Target, the signal recognition particle 19 kDa protein from Methanomicrobiales: MAAGECIIYPCYFNAAYSRAEGRRVPRSIGVKAPVLTDLERALKKSGIPFRAEDKHHPAHWTRREGRLVVEWKEKKELLIRKVAQRLEARK

Starting design, an 88-residue minibinder: PSARERRLIREFIRELKREFPELASGHEASLFPTAADFLYVFFEDDEDEDLESSFEEFLSNQVEYLGLPPEYKERLLEFLRRFLARNQ

The predicted pose of the binder on its target:
């Protein structure tokens, strides 16, 4: 993974998951069953460059969901918050 | 998006290239297909969201990513406003 990139997974935003299962946002701002294309659309609307990869999150039950490698130079938590806001707006 | 919306996207990009030809070379040229993707998603996913506000956020990230002078954000927003006024 090159400098200025970070990885995000759909499970980060899943309101049904515990943090041990991979959730990275509070349940109140998480969404139901997010998929990779939801994240892709959020990044496209935000103007944030990314590429998709067919790789797994380390948590054992989030395997095969895919991931995005995002060109992002700020704190990862800021990116996660921005994506969460876009996902919540779509419902 | 609808056929009308797809035509609007093509016209927007065509006029964008005409008004900002200095962006057509180097890595900055990626703005054109990236803006098309933005509009495509906007017309499909956020019908209740204000286009100008959404484009402002898009531009904030793109201007920073591409290393453009900061005045480009307002210049591109003003371009959007003019485009929307012409296509009412």

The target site combines basic helical residues (R41, K44, K45, R86, R90) with S46 and the adjoining loop of G47, I48 and P49. The binder meets it with helices 2 and 3 and their connecting loop. Every structure and binding effect here is computed, not measured. Each mutant is made from the incumbent, the best binder so far.

Problem. Binder E28 (helix 2) and S60 (helix 3) make no lasting target contact. Does E28K with S60D weaken or strengthen the predicted association?

Solution. It strengthens it, and this mutant becomes the incumbent. Neither new residue steadily touches the target, so contacts do not explain the gain.

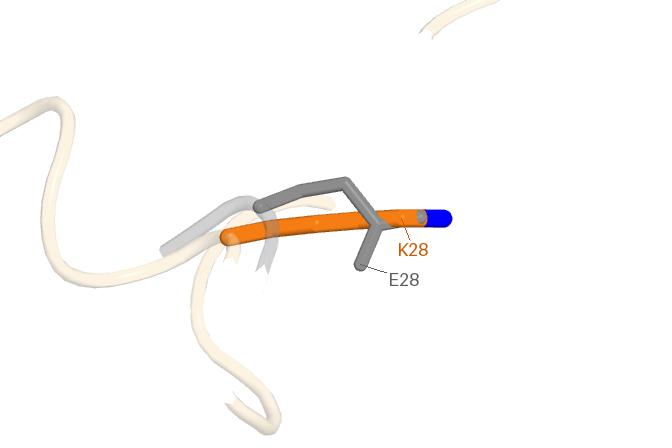
E28K, with the old side chain gray and the new orange; target residues, blue elsewhere, are too distant to draw. Dashes in these pictures mark polar contacts in a single prediction; only those that persist from model to model count as bonds in the text.

Problem. Binder E57, in helix 3, forms a salt bridge with target R86. How does E57G compare with the incumbent in predicted affinity?

Solution. It falls far short, and no reliable binding arrangement emerges. Glycine cannot form the bridge and may also loosen the helix.

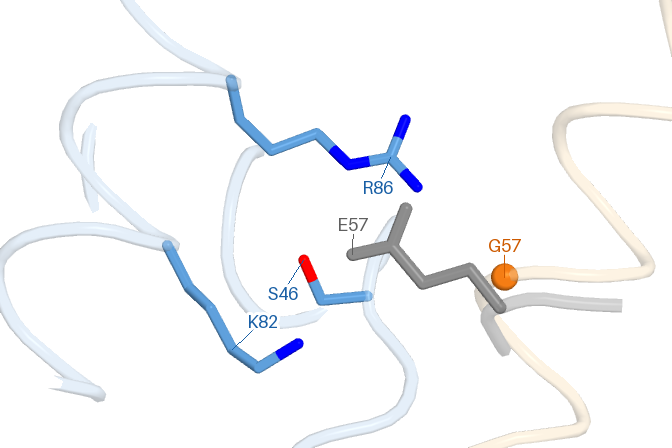
E57G with target S46, K82 and R86.

Problem. Beside E57 and its bridge, binder F58 rests against target S46 and G47. Describe the change in predicted affinity from E57Y with F58L.

Solution. Predicted affinity falls sharply, and the binder's placement becomes uncertain. Losing the acid again is a plausible cause, though the leucine may contribute.

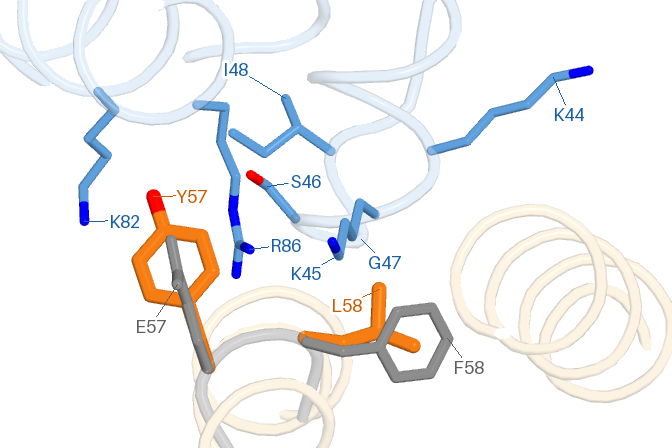
E57Y and F58L overlaid on the earlier pose, with target K44 through I48, K82 and R86.

Problem. Binder loop residue E47 pairs with target K45 and R86 and touches A89 and R90. Does E47D weaken or strengthen the modelled association?

Solution. It does neither appreciably, so the incumbent stays. The shorter aspartate keeps only the bridge to target K45, suggesting that the other contacts are dispensable.

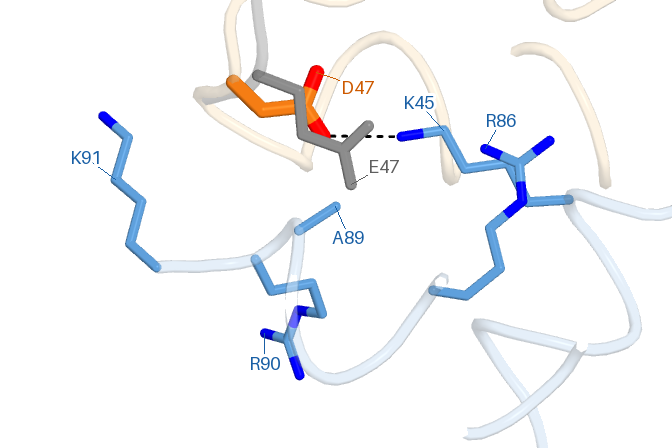
E47D with target K45, R86, A89 and R90.

Problem. Binder V41, in helix 2, nestles against target R41, K44 and K45. How does V41I, combined with the loop substitution E47D, compare in predicted affinity?

Solution. It matches the incumbent closely and is not kept. Isoleucine touches the same residues, so its extra carbon apparently adds little. Binder D47 again bridges only to target K45, while binder E57 gains a bridge to target K82 and binder E64 no longer sits near target E74.

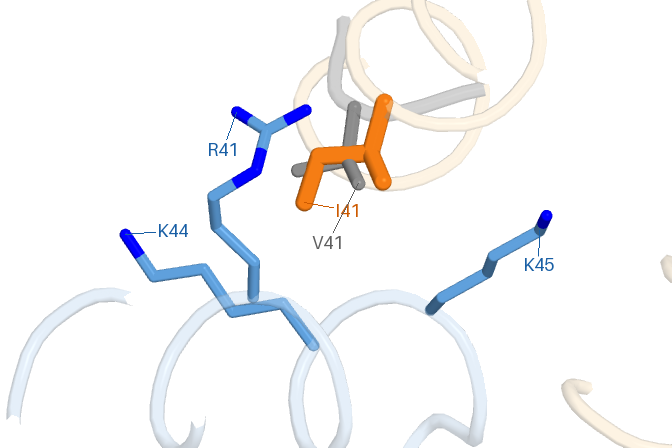
V41I with target R41, K44 and K45.

Problem. Binder F42, in helix 2, grazes target K45. Describe the effect of F42Y on predicted affinity.

Solution. Predicted affinity falls. Tyrosine lies more fully against target K45, so contacts do not account for the loss; partly burying its hydroxyl may carry a cost.

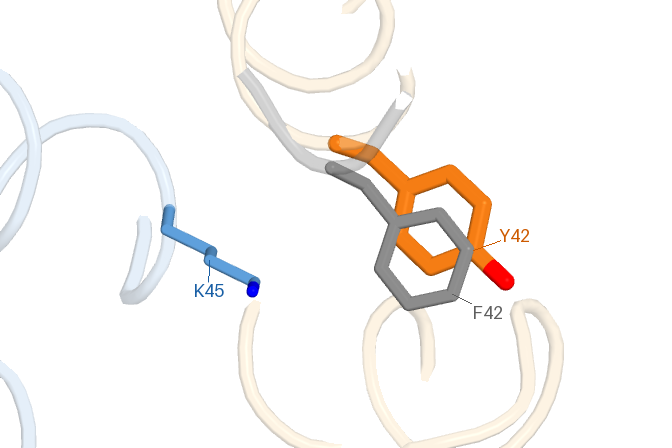
F42Y with target K45.

Problem. Binder E44, in helix 2, bridges to target R41, as binder E47 does to target K45 and R86. Does E44R with E47F weaken or strengthen the predicted association?

Solution. It weakens it greatly, leaving no dependable docking. Removing two acids and adding a positive charge probably suits this basic surface poorly.

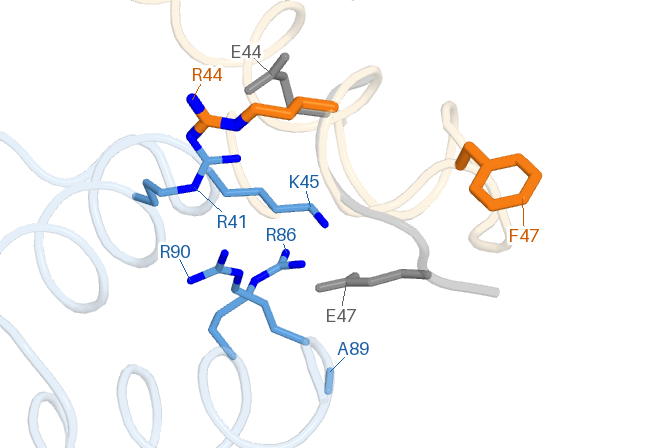
E44R and E47F overlaid on the earlier pose, with target R41, K45, R86 and R90.

Problem. Binder F38, in helix 2, leans on target K45. How does F38M compare with the incumbent in predicted affinity?

Solution. It outperforms the incumbent and replaces it. Methionine still touches target K45, and binder E57 now also meets target S46. A flexible nonpolar chain may fit the lysine's hydrocarbon stem better than a rigid ring.

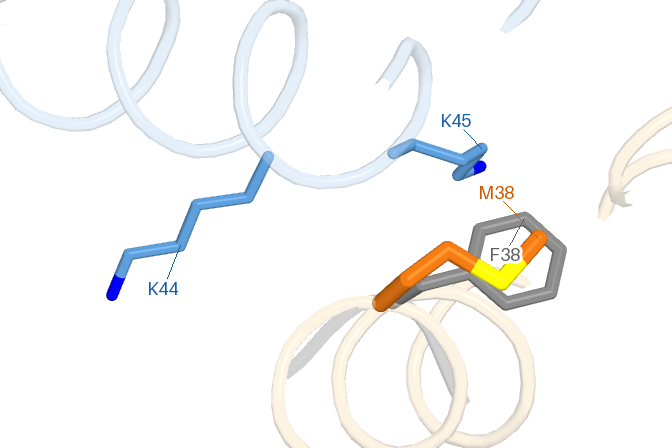
F38M with target K44 and K45.

Problem. Binder V41 contacts target R41, K44 and K45. Describe the change in predicted affinity from V41A.

Solution. Predicted affinity falls. Alanine reaches only target K45, and binder E44 loses its bridge to target R41. A methyl group seems too small to cover all three side chains.

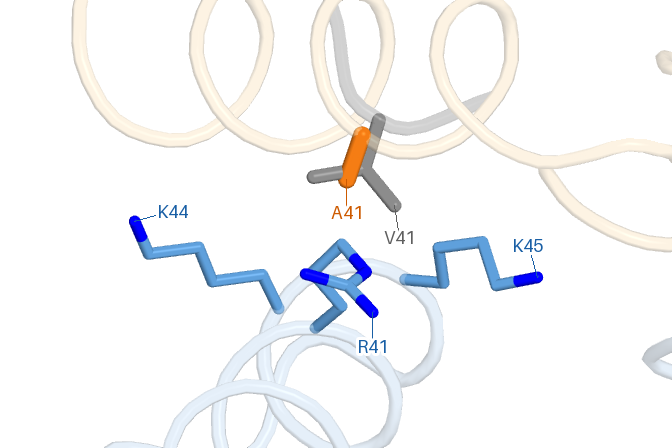
V41A with target R41, K44 and K45.

Problem. Binder D45 (helix 2) bridges to target R41, K45 and R90, while binder Y65 (helix 3) lies on target P49. Does D45M with Y65F weaken or strengthen the computed association?

Solution. It weakens it. Methionine merely touches target R90, the new phenylalanine meets target P49 and E71, and binder F42 settles against target K45. The lost bridges probably outweigh the added packing, although neither substitution is tested alone.

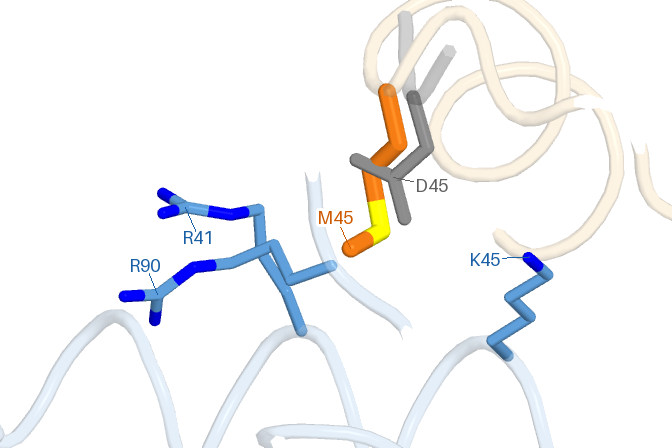
D45M with target R41, K45 and R90.

Problem. Binder D45 engages that basic cluster, and binder F58 covers target S46 and G47. How does D45L with F58I compare in predicted affinity?

Solution. It falls far short of the incumbent, with no trustworthy placement. Leucine cannot pair with the charges and isoleucine lacks the ring's broad face; either could matter.

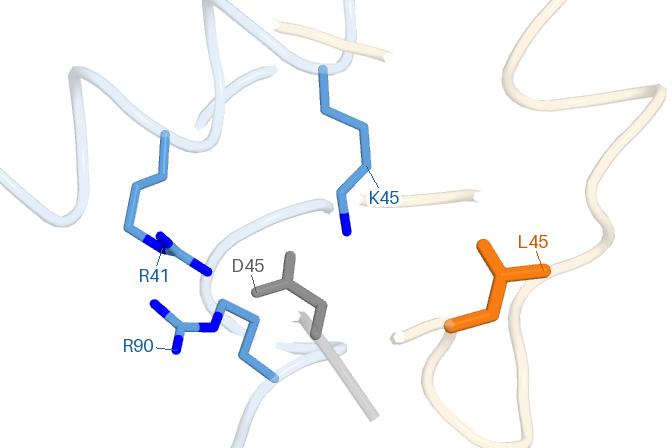
D45L overlaid on the earlier pose, with target R41, K45 and R90.

Problem. Binder N61, in helix 3, hydrogen-bonds to the backbone of target S46 and touches target I48, while binder F58 covers target S46 and G47. Describe the effect of F58A with N61P on predicted affinity.

Solution. Predicted affinity falls steeply, and the arrangement is uncertain. Alanine offers little packing surface, while proline cannot donate the hydrogen bond and may distort the helix.

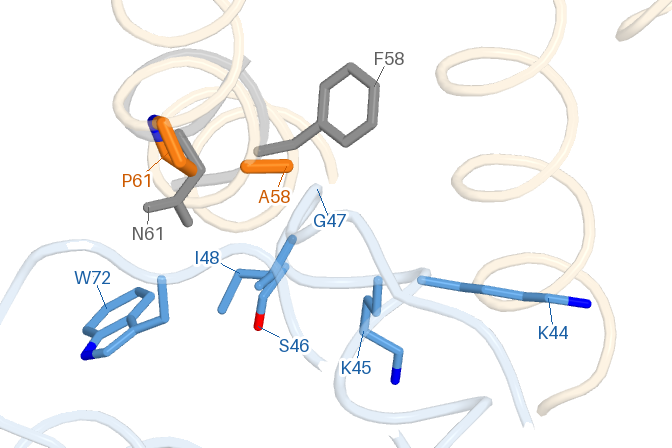
F58A and N61P overlaid on the earlier pose, with target K44 through I48 and W72.

Problem. Binder V41 sits among the positively charged target residues R41, K44 and K45. Does V41E weaken or strengthen the predicted association?

Solution. It weakens it greatly. Glutamate touches only target R41, binder E44 and D45 both lose their bridges to that arginine, and binder F58 leaves target S46. This position apparently needs nonpolar packing despite the surrounding charges.

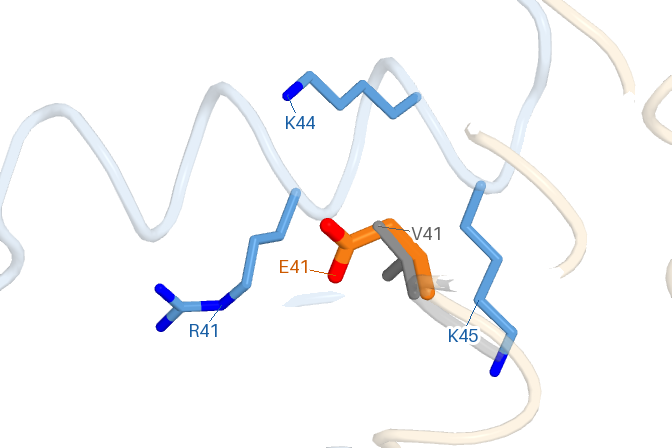
V41E with target R41, K44 and K45.

Problem. Binder Q62, in helix 3, lies against target G47 and hydrogen-bonds to its backbone. How does Q62T compare in predicted affinity?

Solution. It falls short of the incumbent. Threonine only brushes target G47, and binder E57 stops packing against target S46. The shorter side chain probably lacks the necessary reach.

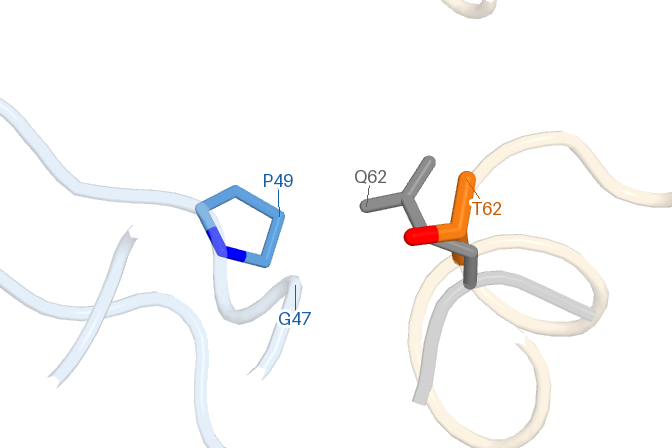
Q62T with target G47 and P49.

Problem. Binder E44 and D45 both pair with target R41, and the aspartate also with target K45 and R90. Describe the change in predicted affinity from E44Q with D45A.

Solution. Predicted affinity falls sharply, and no convincing complex emerges. Neither substitution adds appreciable bulk, which points to lost charge as the likely cause.

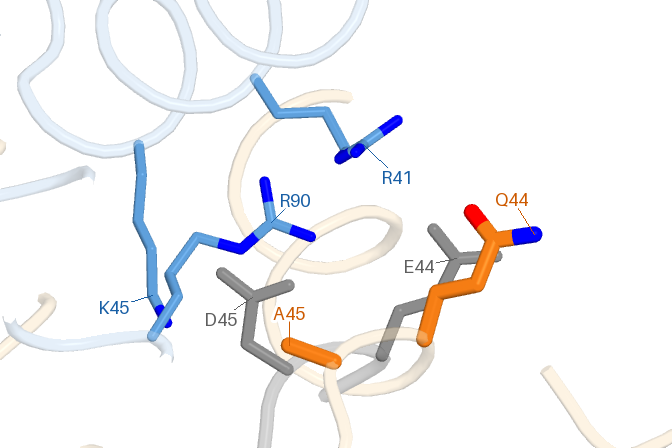
E44Q and D45A with target R41, K45 and R90.

Problem. In helix 3, binder S54 skims target K45 and R86, while binder Q62 hydrogen-bonds to target G47. Does S54M with Q62Y weaken or strengthen the modelled association?

Solution. It strengthens it, and both substitutions carry forward. Methionine rests on target K45 and tyrosine spans target G47 and P49, though the hydrogen bond disappears and binder D45 stops packing against target R90. Broader nonpolar contact may more than compensate, but neither substitution can claim the gain alone.

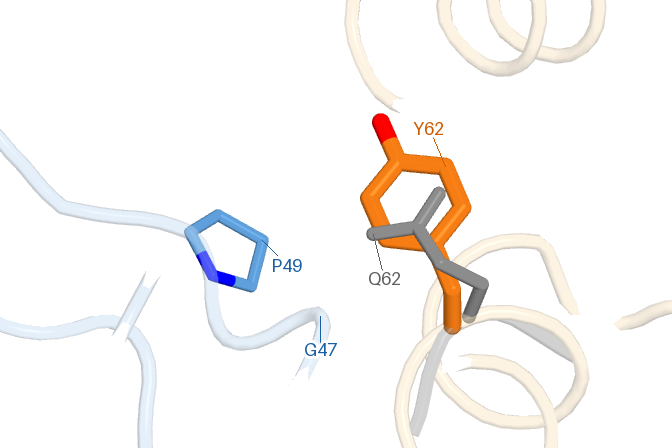
Q62Y with target G47 and P49.

Problem. Binder D45 still bridges to the basic cluster, and binder E64, in helix 3, sits near the like-charged target E74. How does D45W with E64Y compare in predicted affinity?

Solution. It falls far short of the incumbent and cannot be placed reliably. Exchanging the aspartate for a bulky, uncharged ring probably overwhelms any relief from repulsion.

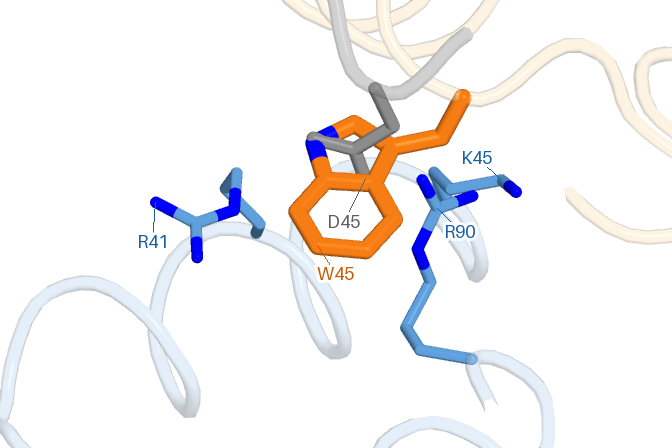
D45W with target R41, K45 and R90.

Problem. Binder T34, in helix 2, has no persistent target contact, and binder E64 remains near target E74. Describe the change in predicted affinity from T34D with E64K.

Solution. Predicted affinity rises, and the mutant becomes the incumbent. Neither new residue holds a steady contact, but the like-charge pairing disappears and binder D37 now meets target K44. Reduced repulsion is a plausible reason, though T34D may also help.

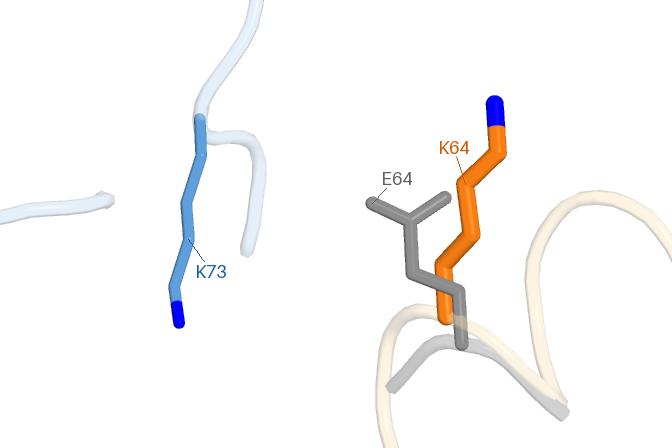
E64K with target K73.

The best design overall carries E28K, T34D, F38M, S54M, S60D, Q62Y and E64K, and is predicted to bind far better than the start: PSARERRLIREFIRELKREFPELASGHKASLFPDAADMLYVFFEDDEDEDLESMFEEFLDNYVKYLGLPPEYKERLLEFLRRFLARNQ

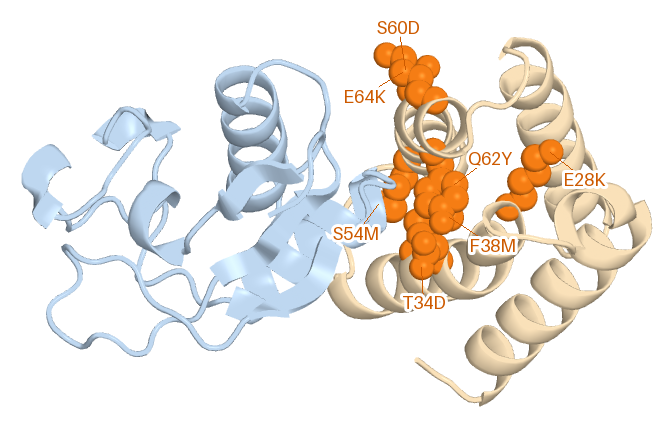
The final complex, with the target pale blue, the binder pale orange and side chains changed from the start as orange spheres.

The predictions favor acids facing the target's basic helices: binder D45 toward target R41, K45 and R90, and binder E57 toward target R86, supported by binder E47 and E49. Binder position 47 accepts either acid. Every mutant replacing D45 fares worse, though each has a second substitution.

They also favor nonpolar packing on those basic side chains, with valine or isoleucine at binder position 41 and methionine at 38 and possibly 54. Along target S46 through P49, the favored design uses aromatic binder residues F58, Y62 and Y65, while binder N61 hydrogen-bonds to the backbone.

In the binder, the predictions discourage stripping the interface acids, alanine or glutamate at 41, tyrosine at 42 and threonine at 62. Less certainly, they disfavor shrinking F58, proline in helix 3 and an acid at 64 beside target E74.